Side-chain changes in a minibinder against a YezG family immunity protein

The target was a YezG family immunity protein from Eubacteriales, modelled with this sequence: MMNDKIYQLIFDAVSDFLPEEWTDLIVYLEHGEEAYSYCFYVKTHGKYIKCFDLNIPEEKLLAAFARIEKKVSTERNKLDKCWSNMTMIIDGNGNMKTDFDYTDLSRGNYHYKKAWKKKYLV

The starting design was a minibinder of 89 residues: GLANLRFTARNVRSLLAAAEAHRDGETFTWTDADGDAFRVRARRTRFPDGSVFYRFRIRDADDEDEDDEDNRKEAEILQDGDDFRIYDQ

Co-folded model of the target and the binder:
């Protein structure tokens, strides 16, 4: 179980990028041994938009991901069994849920990400 | 196919070189290190320090449906001189 402060850090790092009207925020954090794959999706006006398509200054978005990665890697390294993917689900009222997956993604994530999108971007 | 595409250092360097040879937002054909062909669209943002952020949309070369979002791979890669960093793949 990761430190509960990490979830607040993740939300705080991306909250300034959210459009004024949003209903759902879905965060995708994939970790491997020497790499990570991070994005988030925002549901606004009934449609999910990927973070890279939100017109966020990309320098700021990448800096936010670097801050998240540094803290998340530290906490993940303390675990006896390391997750390969964490999904953080936040609604506009501040309710938050976190799901962890341990699927081996070292050989690729194509099918996993396809199924993930169908499961979470509802 | 896309399920077997790995973003190894060799593949990333090859993909970035191919993208540099084309206009921003142009779709082009790219062949990975294993000989698999893909259709790639690359968009780029140049940062003030000279690094370049690439956003790729990749589909199998024989996939005739350009609008099929279910059969696409997206990647976001920062190129900084001879180094690169993958932010999403």
């Amino acid at each position: 179980m990761m430190n509960d402060k990490i979830y607040q850090l993740i939300f705080d790092a991306v909250s300034d990028f959210l459009p004024e009207e949003w209903t759902d925020l879905i965060v995708y954090l994939e970790h491997g041994e020497e790499a990570y794959s991070y994005c988030f999706y925002v549901k606004t006006h009934g449609k999910y938009i990927k973070c890279f398509d939100l017109n966020i200054p990309e320098e700021k978005l990448l800096a936010a991901f670097a801050r998240i990665e540094k803290k998340v890697s530290t906490e993940r390294n303390k675990l006896d069994k390391c997750w390969s993917n964490m999904t953080m689900i936040i609604d506009g009222n501040g309710n938050m849920k976190t799901d962890f997956d341990y699927t081996d993604l070292s050989r690729g994530n194509y099918h996993y990400k396809k199924a993930w999108k169908k499961k979470y971007l509802v | 196919g896309l399920a077997n595409l790995r973003f190894t250092a060799r593949n990333v360097r090859s993909l970035l070189a191919a993208a540099e040879a084309h206009r921003d937002g142009e779709t082009f054909t790219w062949t990975d290190a294993d000989g698999d062909a893909f259709r790639v669209r690359a968009r780029r943002t140049r940062f003030p320090d000279g690094s370049v952020f690439y956003r790729f949309r990749i589909r199998d070369a024989d996939d005739e449906d350009e609008d099929d979002e279910d059969n696409r791979k997206e990647a976001e890669i920062l190129q900084d001189g001879d180094d690169f960093r993958i932010y999403d793949q």

The site on the target comprised a strand running from Tyr36 to Cys39, a helical face bearing Glu58, Glu59, Leu62 and Phe65, a patch formed by Lys50, Phe52 and Asp53, and a lysine-rich stretch beginning at Arg107. The binder's fifth strand joined the target strand through a backbone hydrogen bond, while its second, third and fourth strands presented side chains to the rest of the site. All structures were generated by a model, and the effects on binding were predicted from them, not measured.

Trial 1. The starting design received phenylalanine in place of Tyr87 and asparagine in place of Asp88, and was then expected to be a stronger binder. On the fifth strand, Phe87 kept the tyrosine's contacts, including the backbone bond to target Tyr38. Asn88 gave up salt bridges with target Lys50 and Lys113, but hydrogen-bonded to Ser37 and Lys113 and lay against Tyr38 and Cys39. Neither change could be credited separately, and both entered the running best.

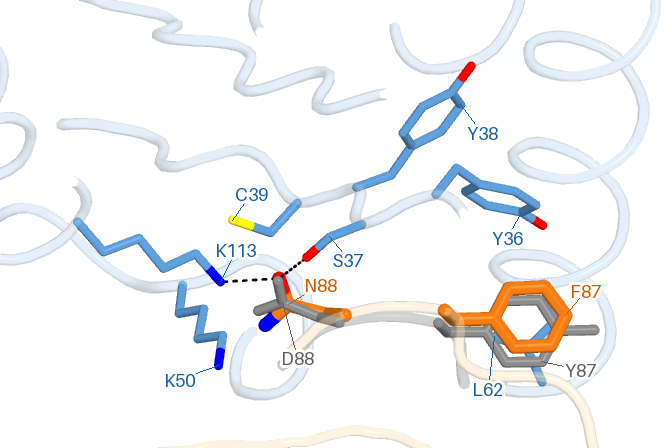
Asparagine in place of Asp88 and phenylalanine in place of Tyr87, with old side chains gray, new ones orange and target residues, including Ser37, Tyr38, Leu62 and Lys113, blue. These views use one predicted model apiece and draw its polar contacts as dashes; the text counts only contacts that most of the models share.

Trial 2. With isoleucine in place of Leu2 and alanine in place of Phe47, the design was expected to be a far weaker binder than the running best. Ile2 still met target Tyr110. On the second strand, however, the Phe47 ring had covered target Glu58, Glu59 and Leu62, and alanine made no lasting contact. Uncovering this face of the helix was the likelier cause, and neither change was kept.

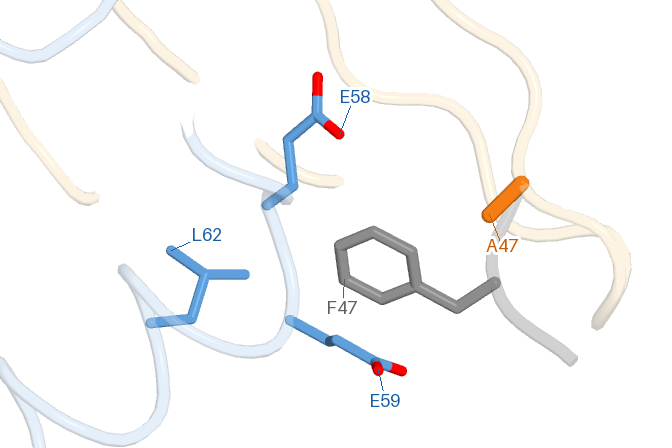
Alanine in place of Phe47, with target Glu58, Glu59 and Leu62.

Trial 3. Glutamate in place of Thr29 left the expected binding strength about the same. Neither side chain at this first-strand position engaged the target consistently, so the added charge probably had little to act on. Thr29 was retained.

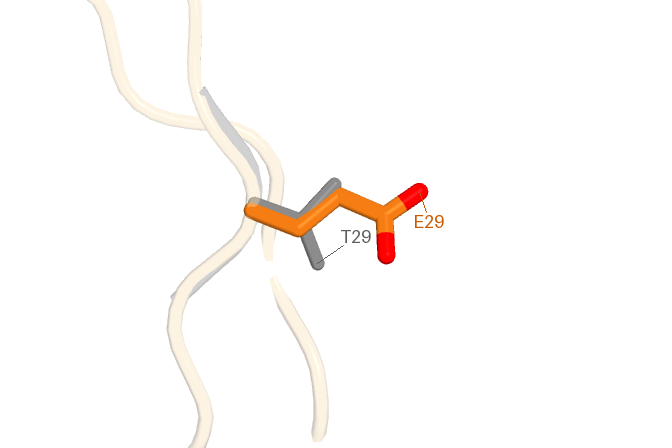
Glutamate in place of Thr29, with no target residue near enough to be drawn.

Trial 4. Asparagine in place of Thr45 gave a design expected to be a stronger binder. Both residues hydrogen-bonded from the second strand to target Glu58, so the contacts alone did not explain the gain. The longer amide may have reached the carboxylate at a better angle than the hydroxyl did. Asn45 was carried forward.

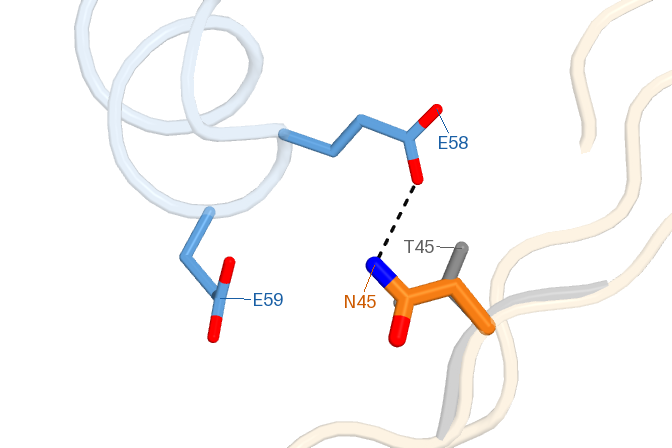
Asparagine in place of Thr45, with target Glu58 and Glu59.

Trial 5. Leucine was put in place of Arg72 and valine in place of Phe87, and a stronger binder was expected. Loop position 72 only grazed target Tyr110 with either residue. Val87 lost the contact with target Tyr36 but kept Leu62, Phe65 and the backbone bond to Tyr38. Elsewhere, binder Glu74 formed a salt bridge with target Lys117, and binder Leu78 and Asn88 settled against target Leu62 and Phe52, respectively. A compact, strand-favoring valine may have let the sheet sit closer, although this trial did not isolate it. Both changes joined the running best.

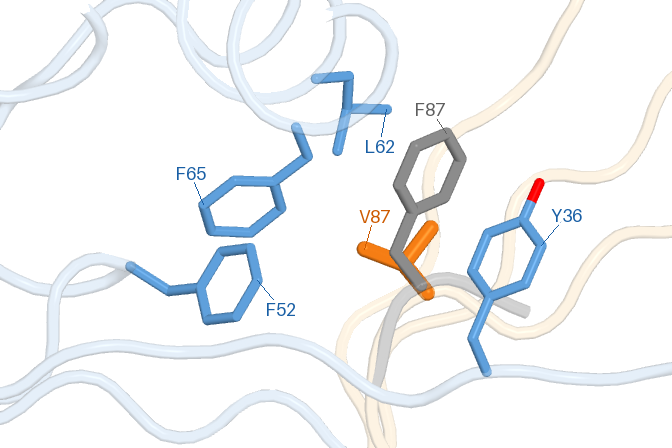
Valine in place of Phe87, with target Tyr36, Phe52, Leu62 and Phe65.

Trial 6. With glutamine in place of Glu76, the design was expected to be a weaker binder. This fourth-strand residue still rested on target Phe52 but lost its salt bridge with target Lys50. Because the two side chains are nearly the same size, the result pointed to the negative charge as the useful feature. Glu76 stayed.

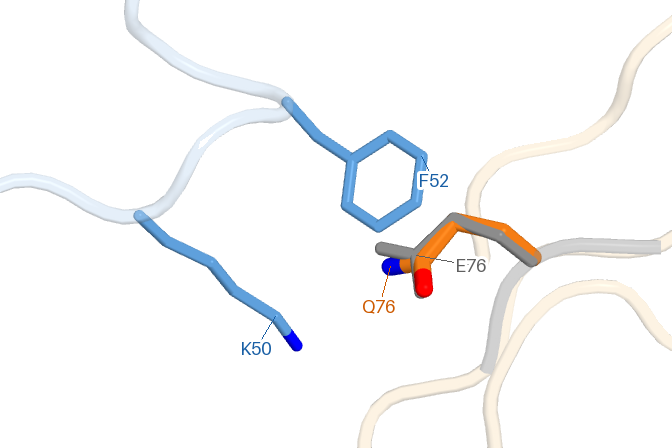
Glutamine in place of Glu76, with target Lys50 and Phe52.

Trial 7. Threonine in place of Arg41, together with tyrosine in place of Val87, was expected to make a weaker binder. Position 41, on the second strand, had no stable contact before or after. Tyr87 reached target Tyr36 but not Phe65, and binder Leu78 and Asn88 lost their respective contacts with target Leu62 and Phe52. The larger ring may have held its neighbors away from the surface. The pair was discarded.

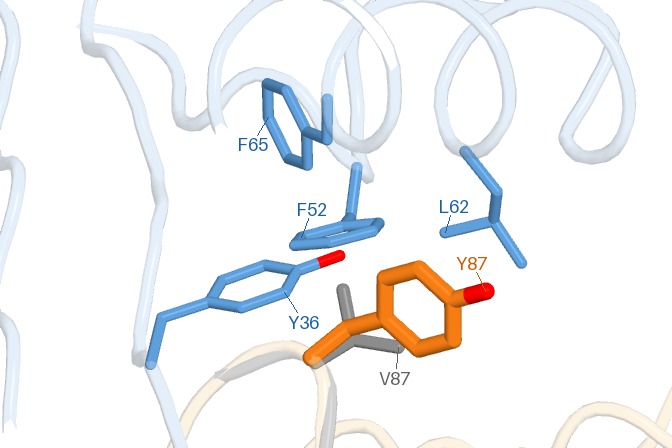
Tyrosine in place of Val87, with target Tyr36, Phe52, Leu62 and Phe65.

Trial 8. A design with leucine in place of Asn71 and valine in place of Asn88 was expected to be a much weaker binder. Loop position 71 only brushed the target in either form. Val88, which has no polar side-chain group, lost the hydrogen bonds to target Ser37 and Lys113 and the contacts with Tyr38 and Cys39, keeping only Phe52. These losses probably accounted for most of the decline, and the running best stood.

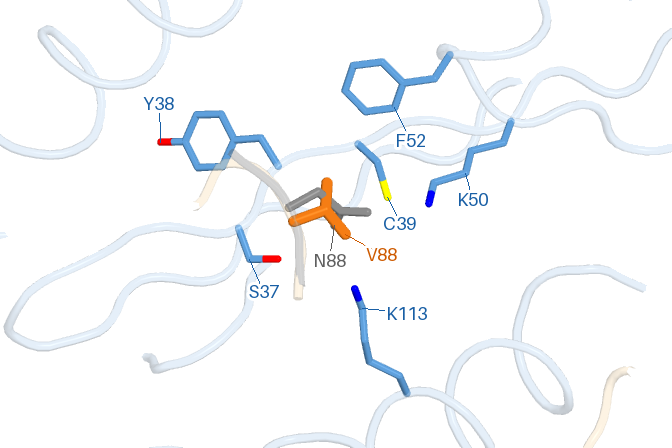
Valine in place of Asn88, with target Ser37, Tyr38, Cys39, Phe52 and Lys113.

Trial 9. Phenylalanine was put in place of Leu2 and asparagine in place of Arg6, and a weaker binder was expected. Both positions lay in the binder's N-terminal loop. Phe2 preserved the contact with target Tyr110. Arg6 had lain along target Arg107 and hydrogen-bonded to its backbone, whereas asparagine did neither, plausibly because it was too short. Neither change was adopted.

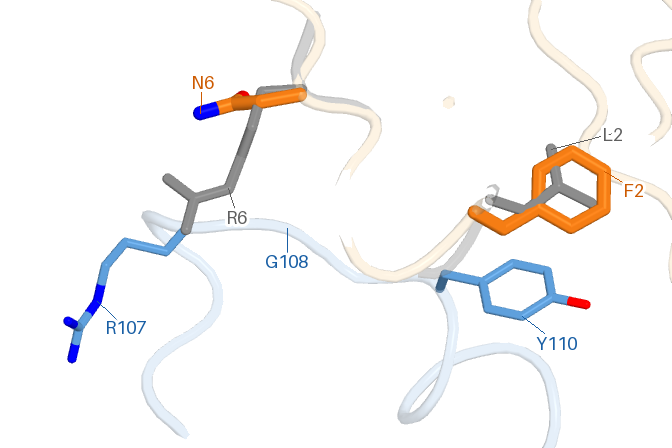
Asparagine in place of Arg6 and phenylalanine in place of Leu2, with target Arg107, Gly108 and Tyr110.

Trial 10. With asparagine in place of Asp24 and serine in place of Asn88, the design was expected to bind about as strongly as the running best. Loop position 24 had no persistent target partner. Ser88 lost the asparagine's hydrogen bonds, but made its own to the backbone of target Tyr38 and remained against Phe52. The contrast with valine suggested that a small hydrogen-bonding side chain suited this position. The changes were not carried forward.

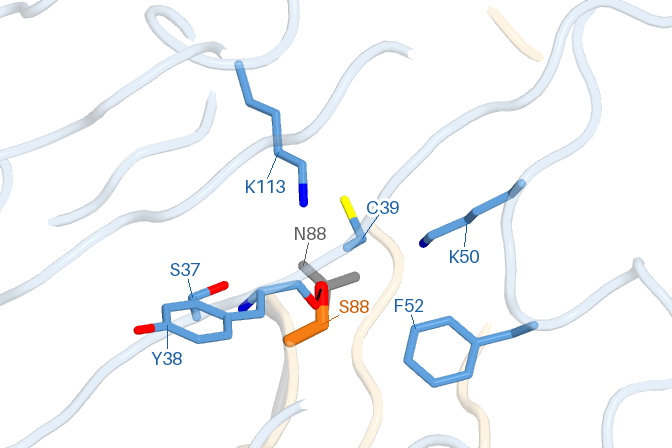
Serine in place of Asn88, with target Ser37, Tyr38, Phe52 and Lys113.

Trial 11. Lysine in place of Leu2 and methionine in place of Glu76 produced a design expected to be a far weaker binder. Lys2 still touched target Tyr110, and Met76 kept target Phe52 but could not form the salt bridge with Lys50. Binder Asp70 and Lys73 also lost their hydrogen bonds to target Lys114 and Asn109, respectively. The drop exceeded that in trial 6, but the extra cost could have come from either change. Both were dropped.

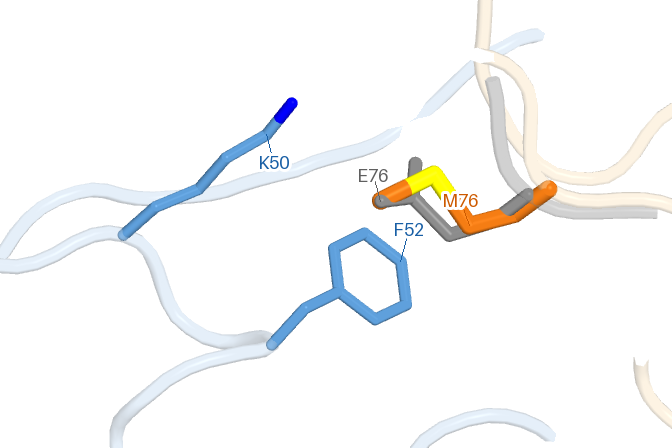
Methionine in place of Glu76, with target Lys50 and Phe52.

Trial 12. After glutamate was put in place of Leu2 and lysine in place of Arg55, a much weaker binder was expected. Glu2 remained against target Tyr110. On the third strand, Lys55 kept the hydrogen bond to the backbone of target Phe52, but no longer lay against that residue, and its salt bridge moved from target Asp53 to Glu58. Arginine's broad, flat guanidinium group may have supplied a fit that charge alone could not, though Glu2 could also have contributed. Neither change was kept.

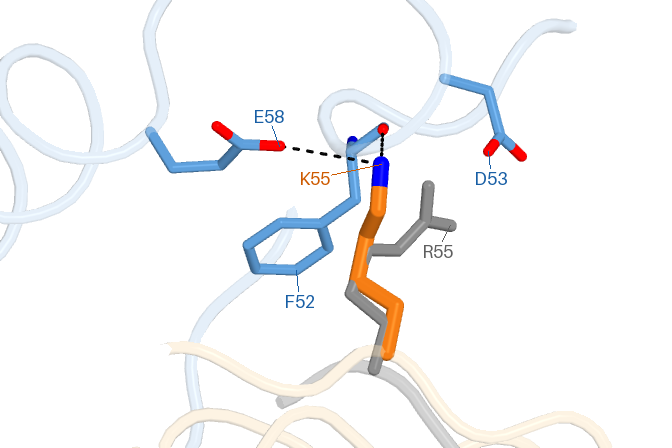
Lysine in place of Arg55, with target Phe52, Asp53 and Glu58.

Trial 13. Valine in place of Phe53, combined with glutamate in place of Asn88, was expected to give a far weaker binder. Phe53 had spanned target Phe52, Glu58 and Leu62 from the third strand, and valine reached only Leu62. Glu88 lost the hydrogen bonds to target Ser37 and Lys113 and paired with Lys50, while binder Glu76 lost its own bridge to that lysine and sat near the like charge of target Glu58. Reduced burial and competition between the acids were both plausible causes. The running best was unchanged.

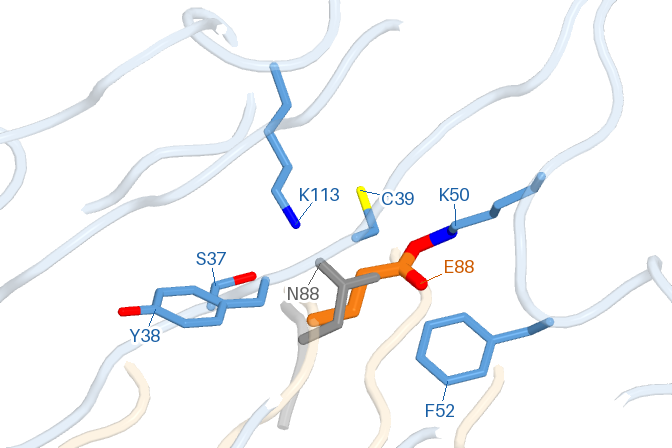
Glutamate in place of Asn88, with target Ser37, Lys50, Phe52 and Lys113.

Trial 14. Tyrosine in place of Val87, as the only change, was expected to make the design a weaker binder. The ring kept valine's contacts and added target Tyr36, yet binder Leu78 again parted from target Leu62, and binder Asn88 from target Phe52. This isolated the effect suspected in trial 7 and suggested that bulk here cost the neighboring residues more than the ring gained. Val87 was retained.

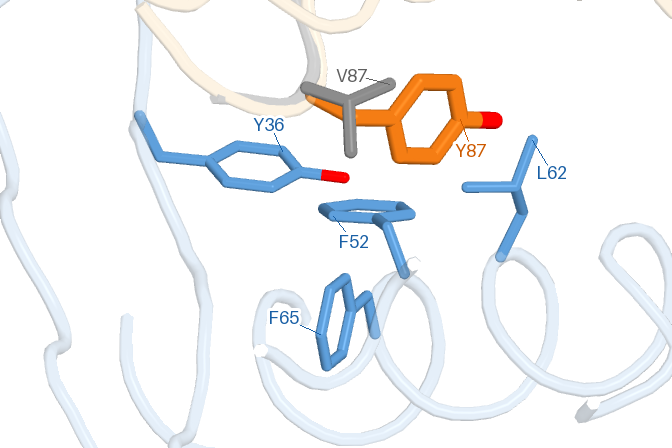
Tyrosine in place of Val87, with target Tyr36, Phe52, Leu62 and Phe65.

Trial 15. With lysine in place of Gln89, no appreciable difference in binding was expected. The C-terminal residue bonded to target Ser37, Asn109 and Lys113 through its backbone, and those bonds survived. Lys89 added a salt bridge with target Glu30, perhaps offset by binder Lys73 coming close to the like charge of target Lys113. Gln89 stayed.

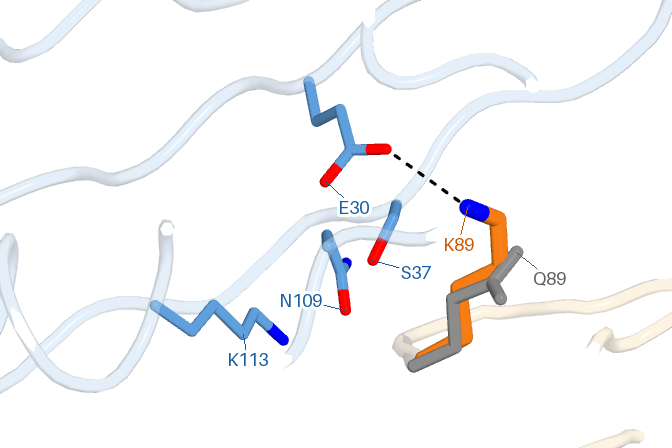
Lysine in place of Gln89, with target Glu30, Ser37, Asn109 and Lys113.

Trial 16. The design carrying glutamine in place of Glu76 and isoleucine in place of Leu78 was expected to be a weaker binder. Gln76 again lacked the bridge to target Lys50, and Ile78, on the same strand, only skimmed target Leu62, which leucine had contacted fully. Glutamine alone had given a similar outcome, so a separate cost of isoleucine was not established. Both changes were set aside.

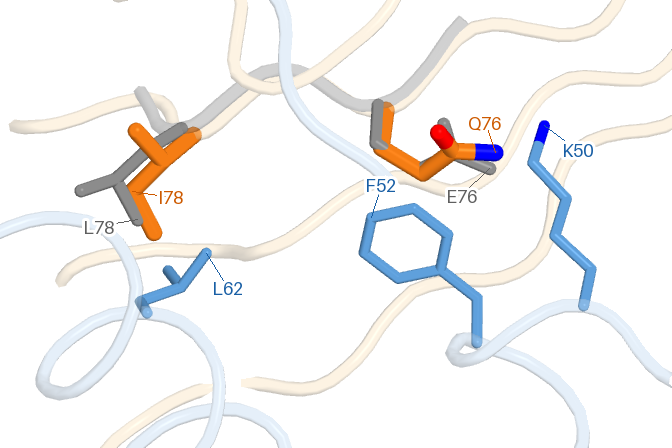
Glutamine in place of Glu76 and isoleucine in place of Leu78, with target Lys50, Phe52 and Leu62.

Trial 17. Glutamate in place of Ala3 and histidine in place of Phe47 gave a binder of roughly equal expected strength. Loop position 3 kept its contact with target His111. His47 exchanged the phenyl ring's broad contact with the target helix for a hydrogen bond to Glu58, and binder Asn45 settled against that same glutamate. Unlike alanine, a polar ring apparently made up for what was lost. The running best remained as it was.

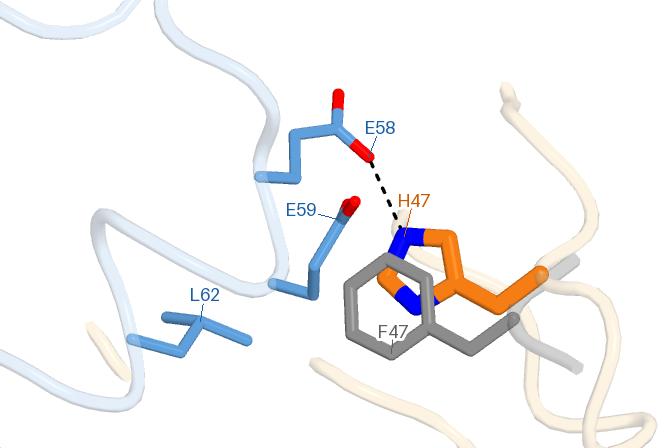
Histidine in place of Phe47, with target Glu58, Glu59 and Leu62.

Trial 18. Lysine in place of Pro48 was expected to leave binding essentially unchanged. The loop proline had rested against target Glu59, whereas lysine made only marginal contact and formed no salt bridge. An opposite charge nearby was apparently not enough to help, and Pro48 was kept.

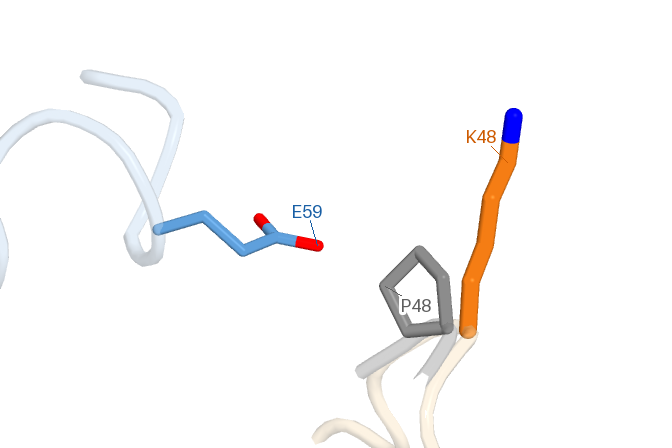
Lysine in place of Pro48, with target Glu59.

The overall best design came from trial 5 and was expected to be a far stronger binder than the start, with a confidently predicted interface. It carried asparagine in place of Thr45, leucine in place of Arg72, valine in place of Tyr87 and asparagine in place of Asp88.

Its sequence was: GLANLRFTARNVRSLLAAAEAHRDGETFTWTDADGDAFRVRARRNRFPDGSVFYRFRIRDADDEDEDDEDNLKEAEILQDGDDFRIVNQ

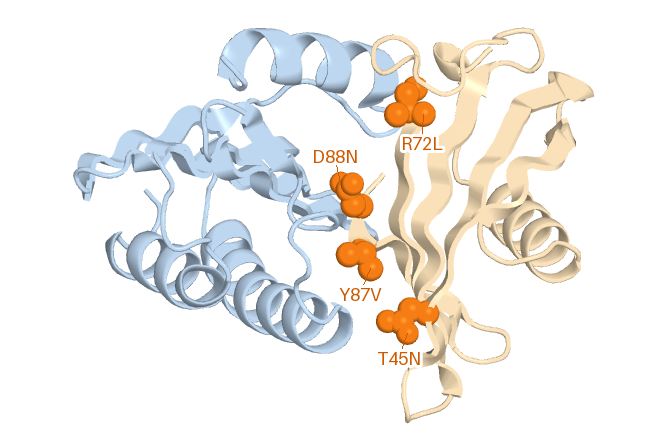
The whole final complex, with the target pale blue, the binder pale orange and the side chains that differ from the start shown as orange spheres.

The predictions favored a binder strand paired with the backbone of target Tyr38, carrying a compact hydrophobic residue at position 87 and a small, neutral hydrogen-bonding one, asparagine or serine, at 88. They also favored a negative charge at binder position 76 for target Lys50, and asparagine over threonine at 45 for target Glu58. Paired changes gave less direct support for phenylalanine at binder position 53 and a ring at 47 facing the target helix, and for arginines at 55 and 6 to meet target Phe52 and Asp53, and Arg107, respectively.

The clearest things to avoid in the binder were tyrosine at 87 and loss of the charge at 76. Designs with valine or glutamate at 88, lysine at 55, or much shorter side chains at 6, 47 or 53 were also predicted to bind more weakly, each alongside a second change. Overall, the predictions favored side chains that met the target while leaving their neighbors' contacts intact.